# Side-chain substitutions in a minibinder against thioredoxin

The target was thioredoxin from Enterobacterales, a small protein that reduces disulfide bonds in other proteins. The site lay beside its active-site cysteines, on a surface formed largely by loops.

Target sequence: MNKIIELTDQNFEEQVLNSKSFFLVDFWAQWCNPCKILAPILEEISKEYSNKVIVGKLNIEENPNTAPVYSIRSIPTLLLFNNSEVLATKVGAVSKLELKEFLDENIN

Starting sequence of the 72-residue binder: GGYFKTEEEYEEKIDEYEEKFEEIAKETGNEDAYLFLAPDDDGENLPIAFLKDGKVTKVKDFEELREELLKN

Folding the sequences together gives this model.
């Protein structure tokens, strides 16, 4: 099942930092319209890249403590994690093509 | 429209909003508050939210931001 993981302040370390896979994290909120544009694109990407990257979403209202740790300035923001570290960042809502290019450039 | 702005123009707008937030946070004694921005389609409205005391509060503009911060 290629499911987008619901991330929380409590599970972020175990799910993302301890992951042995590339992990794409979307920081979002319900009141954020561009976040809603990105959501269906992430669903498509999670299926297409299911063997290459794990995708998770973190709602900053329900989980307010993680975004400041990574200096998130605006939402949506995508962080690509590998080996417990941020490998790359993409700010703002992007097209599916832009997201595929971002992933392909950073995932070998 | 907002989507026609360059990435540089978008980031300059973010910097401008953060500088203004920092001034308000200092003036109101809320330097521990944290700003979130969510640009909309046309880039003219950057919805603002702030994190304070473990709670995220959405506001429409800096006037409302100041009002909410002064309640503390």
């Amino acid at each position: 099942m290629n499911k987008i993981i619901e991330l929380t302040d409590q599970n972020f370390e175990e799910q993302v930092l301890n992951s042995k896979s590339f992990f794409l994290v979307d920081f979002w909120a319900q009141w954020c319209n561009p976040c809603k544009i990105l959501a269906p694109i992430l669903e498509e990407i999670s299926k297409e890249y299911s063997n290459k990257v794990i995708v998770g979403k973190l709602n900053i209202e329900e989980n307010p403590n993680t975004a400041p740790v990574y200096s998130i300035r605006s939402i949506p923001t995508l962080l690509l994690f590998n080996n417990s570290e941020v490998l790359a960042t993409k700010v703002g809502a992007v097209s599916k093509l832009e997201l595929k290019e971002f992933l392909d450039e950073n995932i070998n | 429209g907002g989507y026609f702005k360059t990435e540089e123009e978008y980031e300059e707008k973010i910097d401008e909003y953060e500088e203004k937030f920092e001034e308000i946070a200092k003036e109101t004694g809320n330097e521990d508050a944290y700003l979130f921005l969510a640009p909309d389609d046309d880039g003219e409205n950057l919805p603002i939210a702030f994190l304070k005391d473990g709670k995220v509060t959405k506001v429409k503009d800096f006037e409302e931001l100041r009002e909410e911060l002064l309640k503390n």

All structures and binding outcomes described here were computed, not measured in experiments.

In the starting model, the binder's first strand ran along target residues I72 to I75, and its first helix met target R73, S74 and V91. Its second and third strands faced target W31, E61 and P64. Each variant was compared with the parent sequence, meaning the best design at that point.

## K to P at position 58

Relative to the parent sequence, the variant with K to P at position 58 was predicted to bind about the same. In the third strand, proline rested against target W31 as lysine had, and binder F36 gained a contact with that tryptophan. Lysine's charge appeared dispensable, but the substitution was not kept.

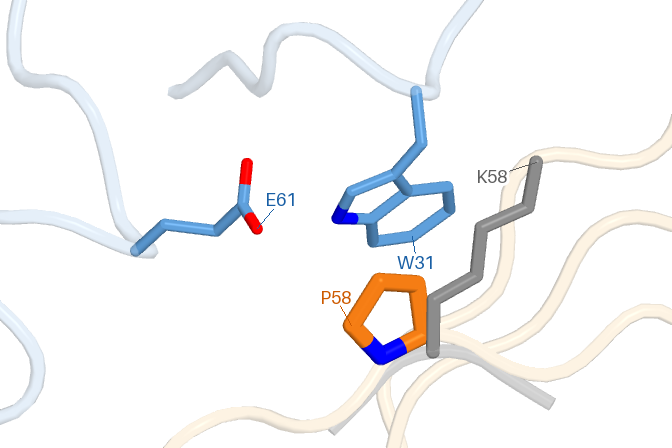
K to P at position 58 near target W31 and E61, with the old side chain gray, the new one orange and target residues blue. In every panel, a dashed line is a polar contact in that particular model; the text counts only contacts that most of the models share.

## G to S at position 1, E to I at position 18 and N to H at position 30

When the binder took on these three substitutions, the predicted result was a large loss of binding. The variant could not be placed reliably on the target and was discarded. Loop positions 1 and 30 had made no steady target contact, whereas E18, in the first helix, had formed a salt bridge with target R73. Losing that charge pair was a plausible cause, although this variant did not isolate it.

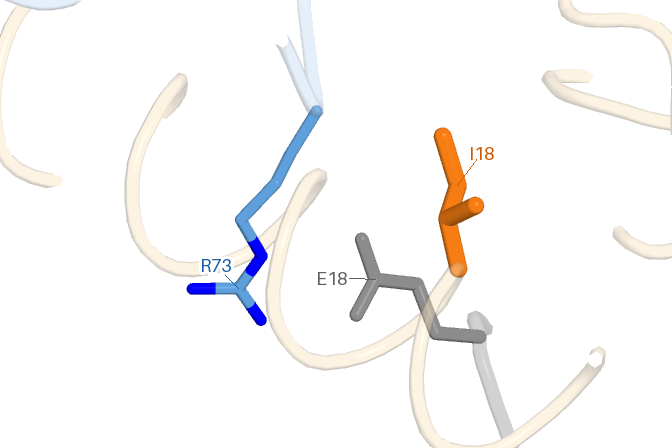
E to I at position 18 beside target R73, with the variant superimposed on the parent's pose.

## D to P at position 41

D to P at position 41, when compared with the parent sequence, produced roughly equivalent predicted binding. The loop aspartate had only grazed target I37, while proline lay against both target P34 and I37. The added nonpolar contact brought no evident benefit, and aspartate stayed.

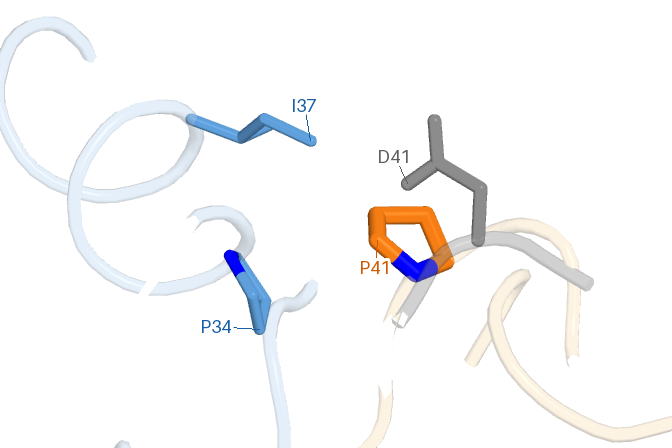
D to P at position 41 beside target P34 and I37.

## E to V at position 18

Given E to V at position 18, the binder was expected to bind far worse. No dependable model of the complex emerged. Glutamate had lain along target R73 and paired with its positive charge, a pairing unavailable to valine, whose branched side chain is also less suited to a helix. This single substitution pointed directly to the importance of E18, which was retained.

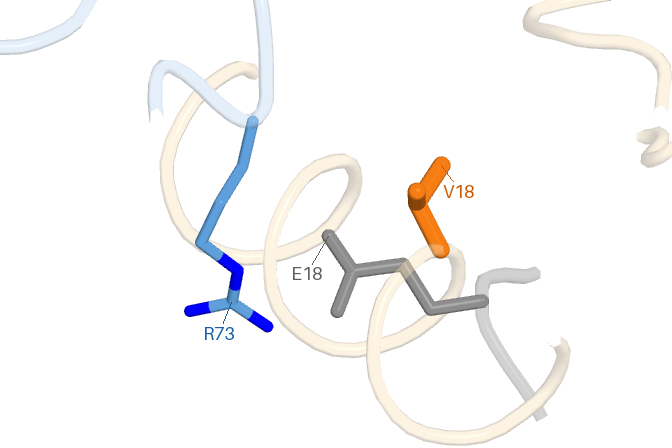
E to V at position 18 beside target R73, with the variant superimposed on the parent's pose.

## L to F at position 51, G to V at position 54 and V to Y at position 56

Predicted binding deteriorated sharply with these substitutions, and the parent was kept. Binder L51 had contacted target P64, G54 had brushed the same proline, and V56 had met target E61. Three larger side chains may have crowded this patch or strained the loop at position 54, but the variant's placement was too uncertain to tell.

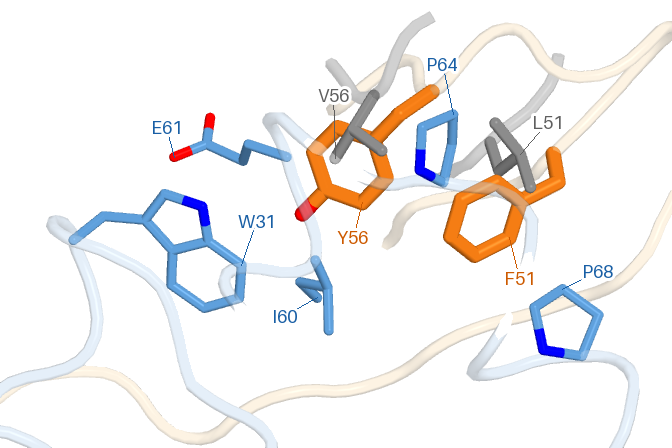
V to Y at position 56 and L to F at position 51, with target W31, I60, E61, P64 and P68.

## P to V at position 39, L to Y at position 51 and K to G at position 58

With these substitutions in place, modelled binding was weaker than for the parent sequence. Valine, which unlike proline has a backbone NH, formed a backbone hydrogen bond with target I75 and touched target G92. Tyrosine kept the contact with target P64, reached P68 and hydrogen-bonded to N65.

However, glycine gave up target W31, binder A38 lost target I75, and binder E18 no longer lay closely against target R73. These losses may have outweighed the gains, and none of the substitutions was kept.

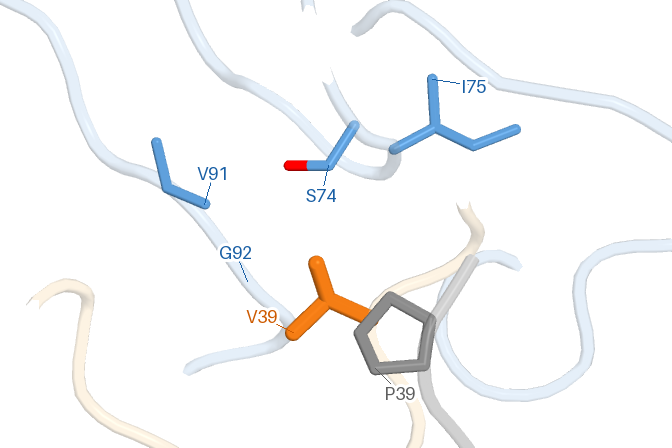
P to V at position 39, with target S74, I75, V91 and G92.

## G to M at position 2, E to F at position 11 and K to P at position 58

Relative to the parent sequence, this variant was predicted to bind better, and it became the new parent. In the first helix, E11 had lacked a steady partner, whereas phenylalanine settled against target V91. Position 2 still made no lasting contact, and position 58 stayed on target W31. Binder Y10 gained target G92 and binder F36 gained target W31, while E18 lost its packing against target R73.

Covering a nonpolar valine with an aromatic ring was a reasonable explanation, but the phenylalanine was never tested separately.

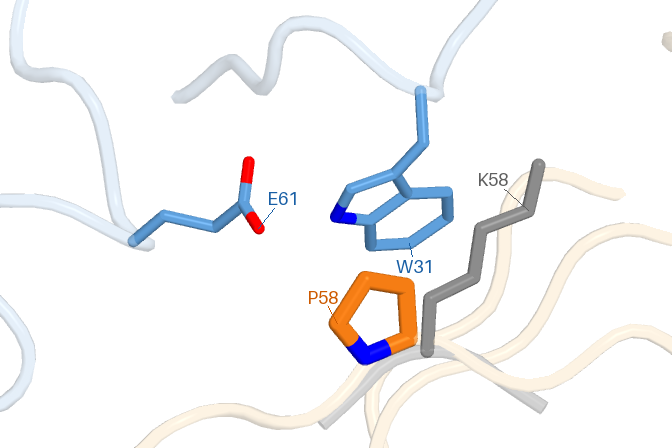
K to P at position 58 beside target W31 and E61.

## F to M at position 36

When the binder took on F to M at position 36, the computed result was weaker binding. This first-strand ring had spanned target W31, I60, A67 and P68. Methionine kept the first two but exchanged the others for target I72, S74 and I75, while binder L51 picked up target P68. A broad, rigid ring probably filled this hydrophobic patch better than a flexible chain, and phenylalanine was retained.

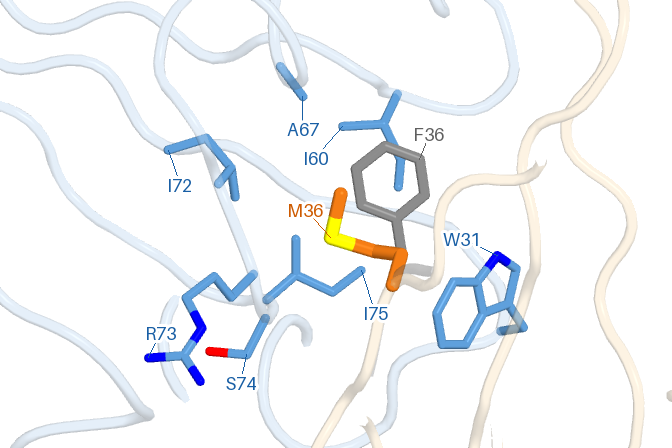
F to M at position 36 among target W31, I60, A67 and I72 to I75.

## A to D at position 49

A to D at position 49, compared with the parent sequence, produced much looser predicted binding and left no trustworthy arrangement of the complex. The second-strand alanine had set its methyl group against target W31. Aspartate would probably have had to shed water to fit there, a costly step for a charged group. The substitution was dropped.

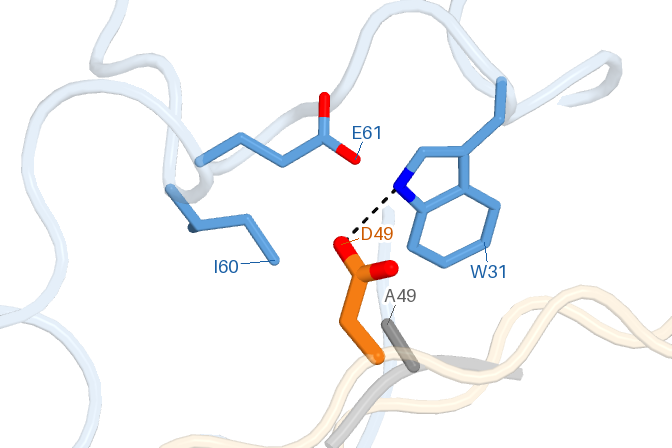
A to D at position 49, with target W31, I60 and E61.

## I to L at position 14, D to E at position 15 and L to V at position 51

Given these three substitutions, the binder was expected to bind far worse. It found no well-defined position on the target, and the parent stood. Binder I14 had pressed against target R73 and S74, D15 had formed a salt bridge with that arginine, and L51 had lightly touched target P64 and P68. Each substitution preserved chemical class, suggesting that shape and reach mattered, though their separate effects were unknown.

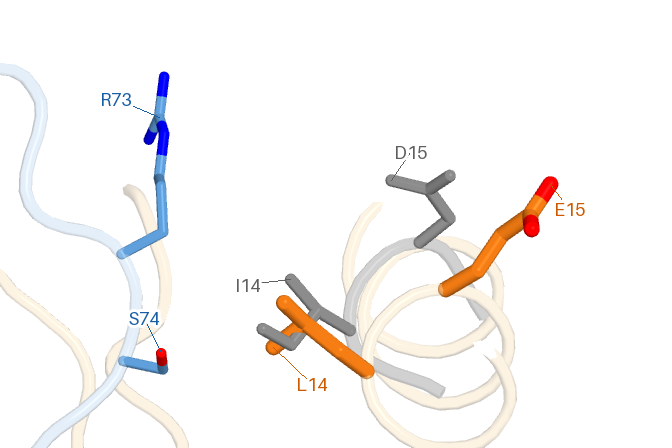
I to L at position 14 and D to E at position 15 beside target R73 and S74.

## L to F at position 37

With L to F at position 37 in place, predicted binding was weaker than for the parent sequence. Both first-strand residues made backbone hydrogen bonds to target R73 and I75 and contacted S74. Elsewhere, binder E18 regained packing against target R73, and binder Y10 lost target G92. These small shifts did not clearly explain the decline. Leucine was kept.

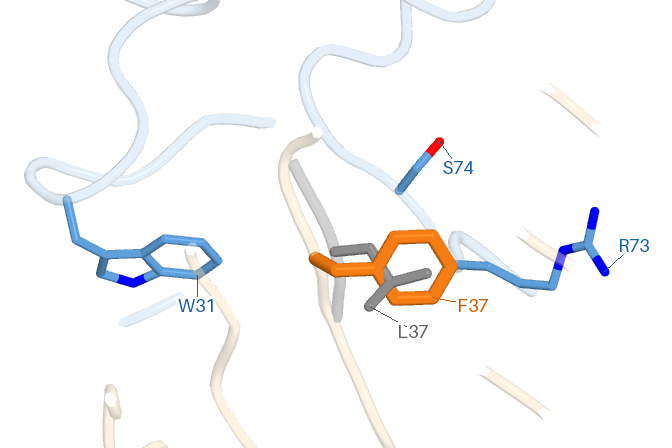
L to F at position 37, with target W31, R73 and S74.

## I to M at position 48

Predicted binding improved greatly with I to M at position 48, and the variant became the parent sequence. The contacts did not explain the gain, since both second-strand residues only skimmed target W31. Unbranched methionine may have fitted better within the binder itself, but that remained conjecture.

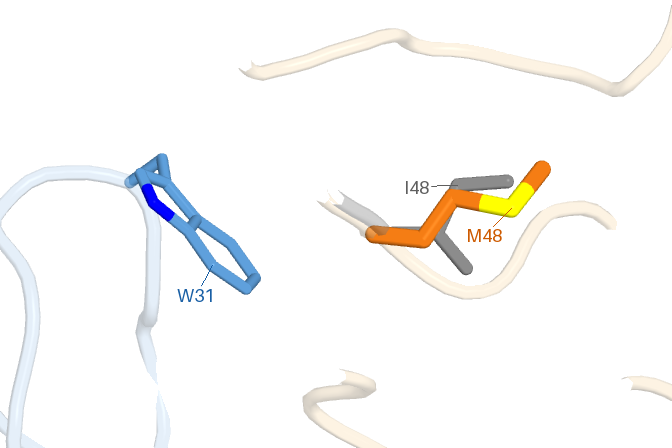
I to M at position 48 near target W31.

## Y to L at position 34, L to Q at position 35 and V to N at position 56

With these substitutions in place, modelled binding was far weaker, and the parent was retained. Binder Y34 had contacted target P68 and I72 and hydrogen-bonded to the I72 backbone. Leucine, shorter and without a hydroxyl, kept only P68, a contact that binder F36 now lost. Position 35 remained peripheral.

Asparagine at position 56 traded target P64 for a hydrogen bond to the backbone of target I60, and binder E7 gained a salt bridge with target K90. The new polar contacts apparently did not make up for what was lost.

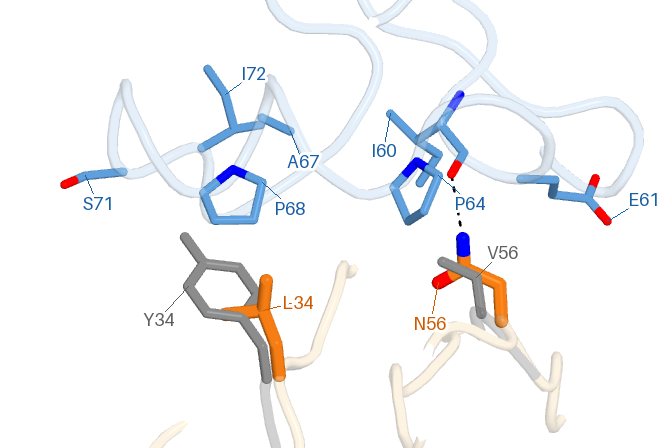
Y to L at position 34 and V to N at position 56, with target residues including I60, P64, P68 and I72.

## P to K at position 58

Relative to the parent sequence, the variant with P to K at position 58 was predicted to bind worse. The restored lysine still met target W31, but binder Y10 lost its packing against target S74. Proline had been neutral in the starting design, so its value seemed to depend on the surrounding sequence. It was kept.

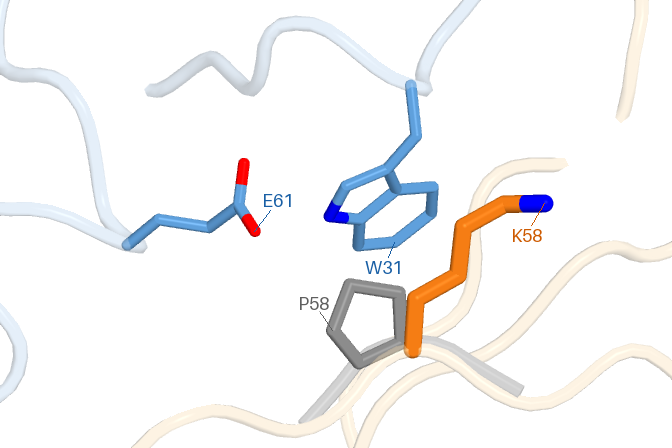
P to K at position 58 beside target W31 and E61.

## Y to S at position 10

When the binder took on Y to S at position 10, the predicted result was reduced binding. From the first helix, tyrosine had hydrogen-bonded to target S74 and covered S74, V91 and G92. Serine also carries a hydroxyl but was presumably too short, as it held no steady contact. New contacts from binder F4 to target A93 and V94 did not compensate, and tyrosine stayed.

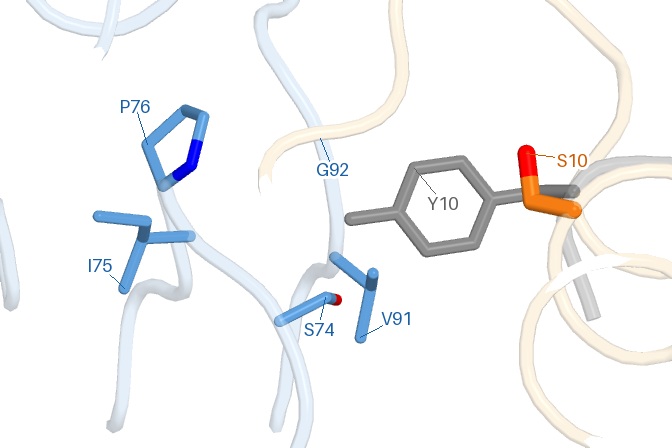
Y to S at position 10, with target S74, I75, P76, V91 and G92.

## E to M at position 18, L to N at position 37 and V to M at position 56

These substitutions, compared with the parent sequence, produced much looser predicted binding and were discarded. Binder M18 touched target R73 without the former salt bridge, and binder I14 lost that arginine. Binder N37 preserved the backbone pairing and added a hydrogen bond to the backbone of target R73, while M56 exchanged target P64 for I60. Loss of the charge pair fitted the earlier results at position 18, although the other substitutions could have contributed.

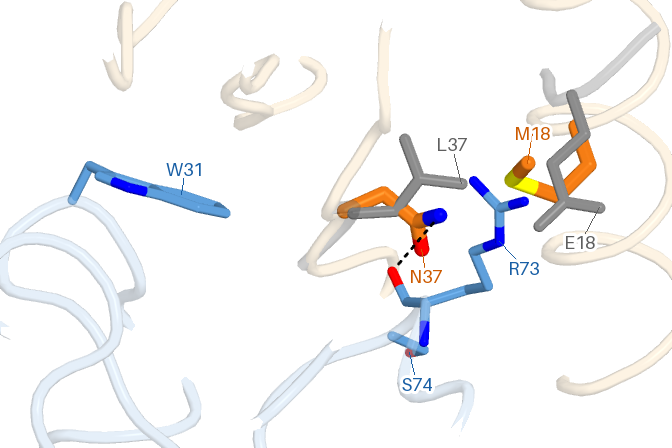
L to N at position 37 and E to M at position 18, with target W31, R73 and S74.

## P to A at position 47

Given P to A at position 47, the binder was expected to bind better, and this variant became the parent sequence. Alanine preserved the second-strand contact with target W31. Binder Y3 and P39 gained packing against target P34, and binder A38 against target I75, although Y10 lost target G92. Removing proline's backbone constraint may have let the neighboring strand settle closer to the target.

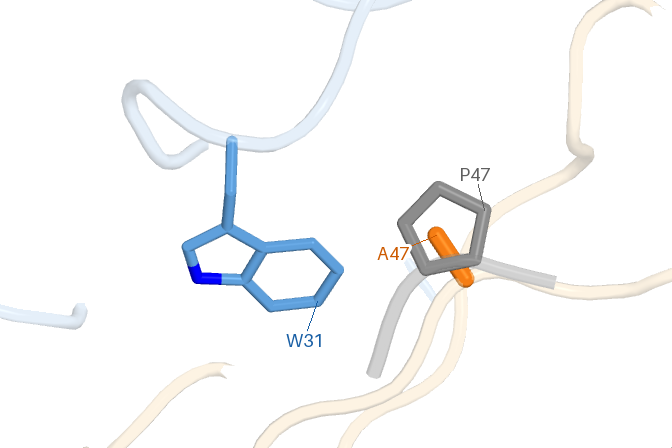
P to A at position 47 beside target W31.

## G to W at position 54, V to W at position 56 and P to N at position 58

Predicted binding fell steeply with these substitutions, and they were not adopted. Binder W54 reached target N65, W56 added packing and a backbone-directed hydrogen bond at target I60, and N58 stayed against target W31. The contacts alone did not account for the loss. Two bulky rings, together with the removal of a loop glycine and a proline, may have distorted this edge of the binder.

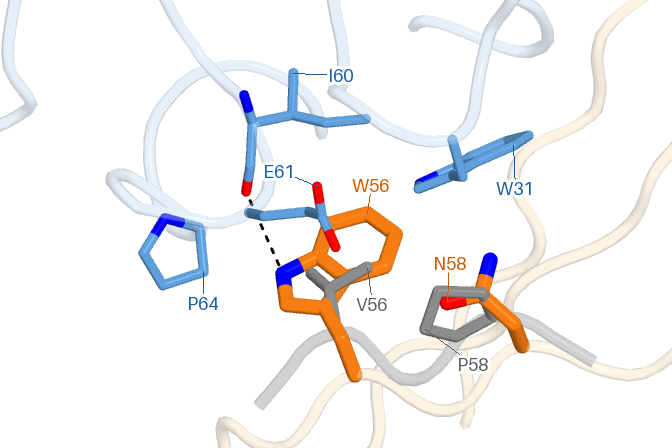
V to W at position 56 and P to N at position 58, with target W31, I60, E61 and P64.

## The resulting design and the needs of the site

The best design carried G to M at position 2, E to F at position 11, P to A at position 47, I to M at position 48 and K to P at position 58. It was predicted to bind far better than the starting design, and its interface was modelled with confidence.

Final sequence: GMYFKTEEEYFEKIDEYEEKFEEIAKETGNEDAYLFLAPDDDGENLAMAFLKDGKVTPVKDFEELREELLKN

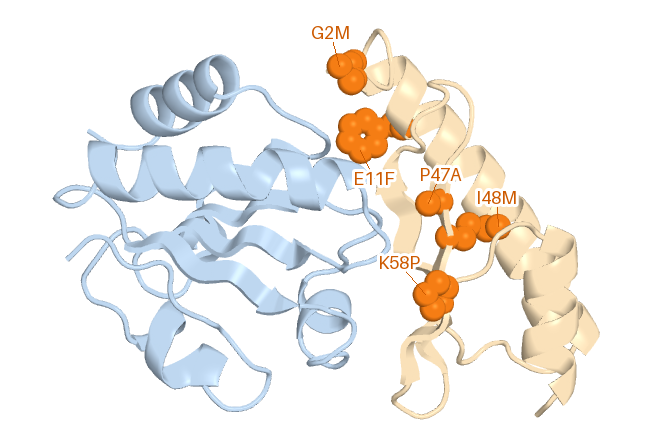
The final complex, with the target pale blue, the binder pale orange and side chains that differ from the start as orange spheres.

The predictions favored a binder that paired its backbone with target R73 and I75 through position 37, where leucine did better than phenylalanine. Around target R73, they favored keeping binder I14 and the acidic D15 and E18, with the clearest evidence for E18. Aromatic side chains suited the flanking surfaces: binder Y10 over target S74 and V91, and binder F36 across target W31, I60, A67 and P68. Binder F11 and Y34 fitted the same pattern, although they were changed only in combinations.

Against target W31, the models preferred small nonpolar alanines at binder positions 47 and 49, supported by methionine at 48 and, in the later sequence, proline at 58. They disfavored removing the charge at position 18, placing an acid at 49, or giving up the rings at 10 and 36. Combinations that added bulk at positions 51, 54 or 56 also fared poorly, even when they made new contacts with the target.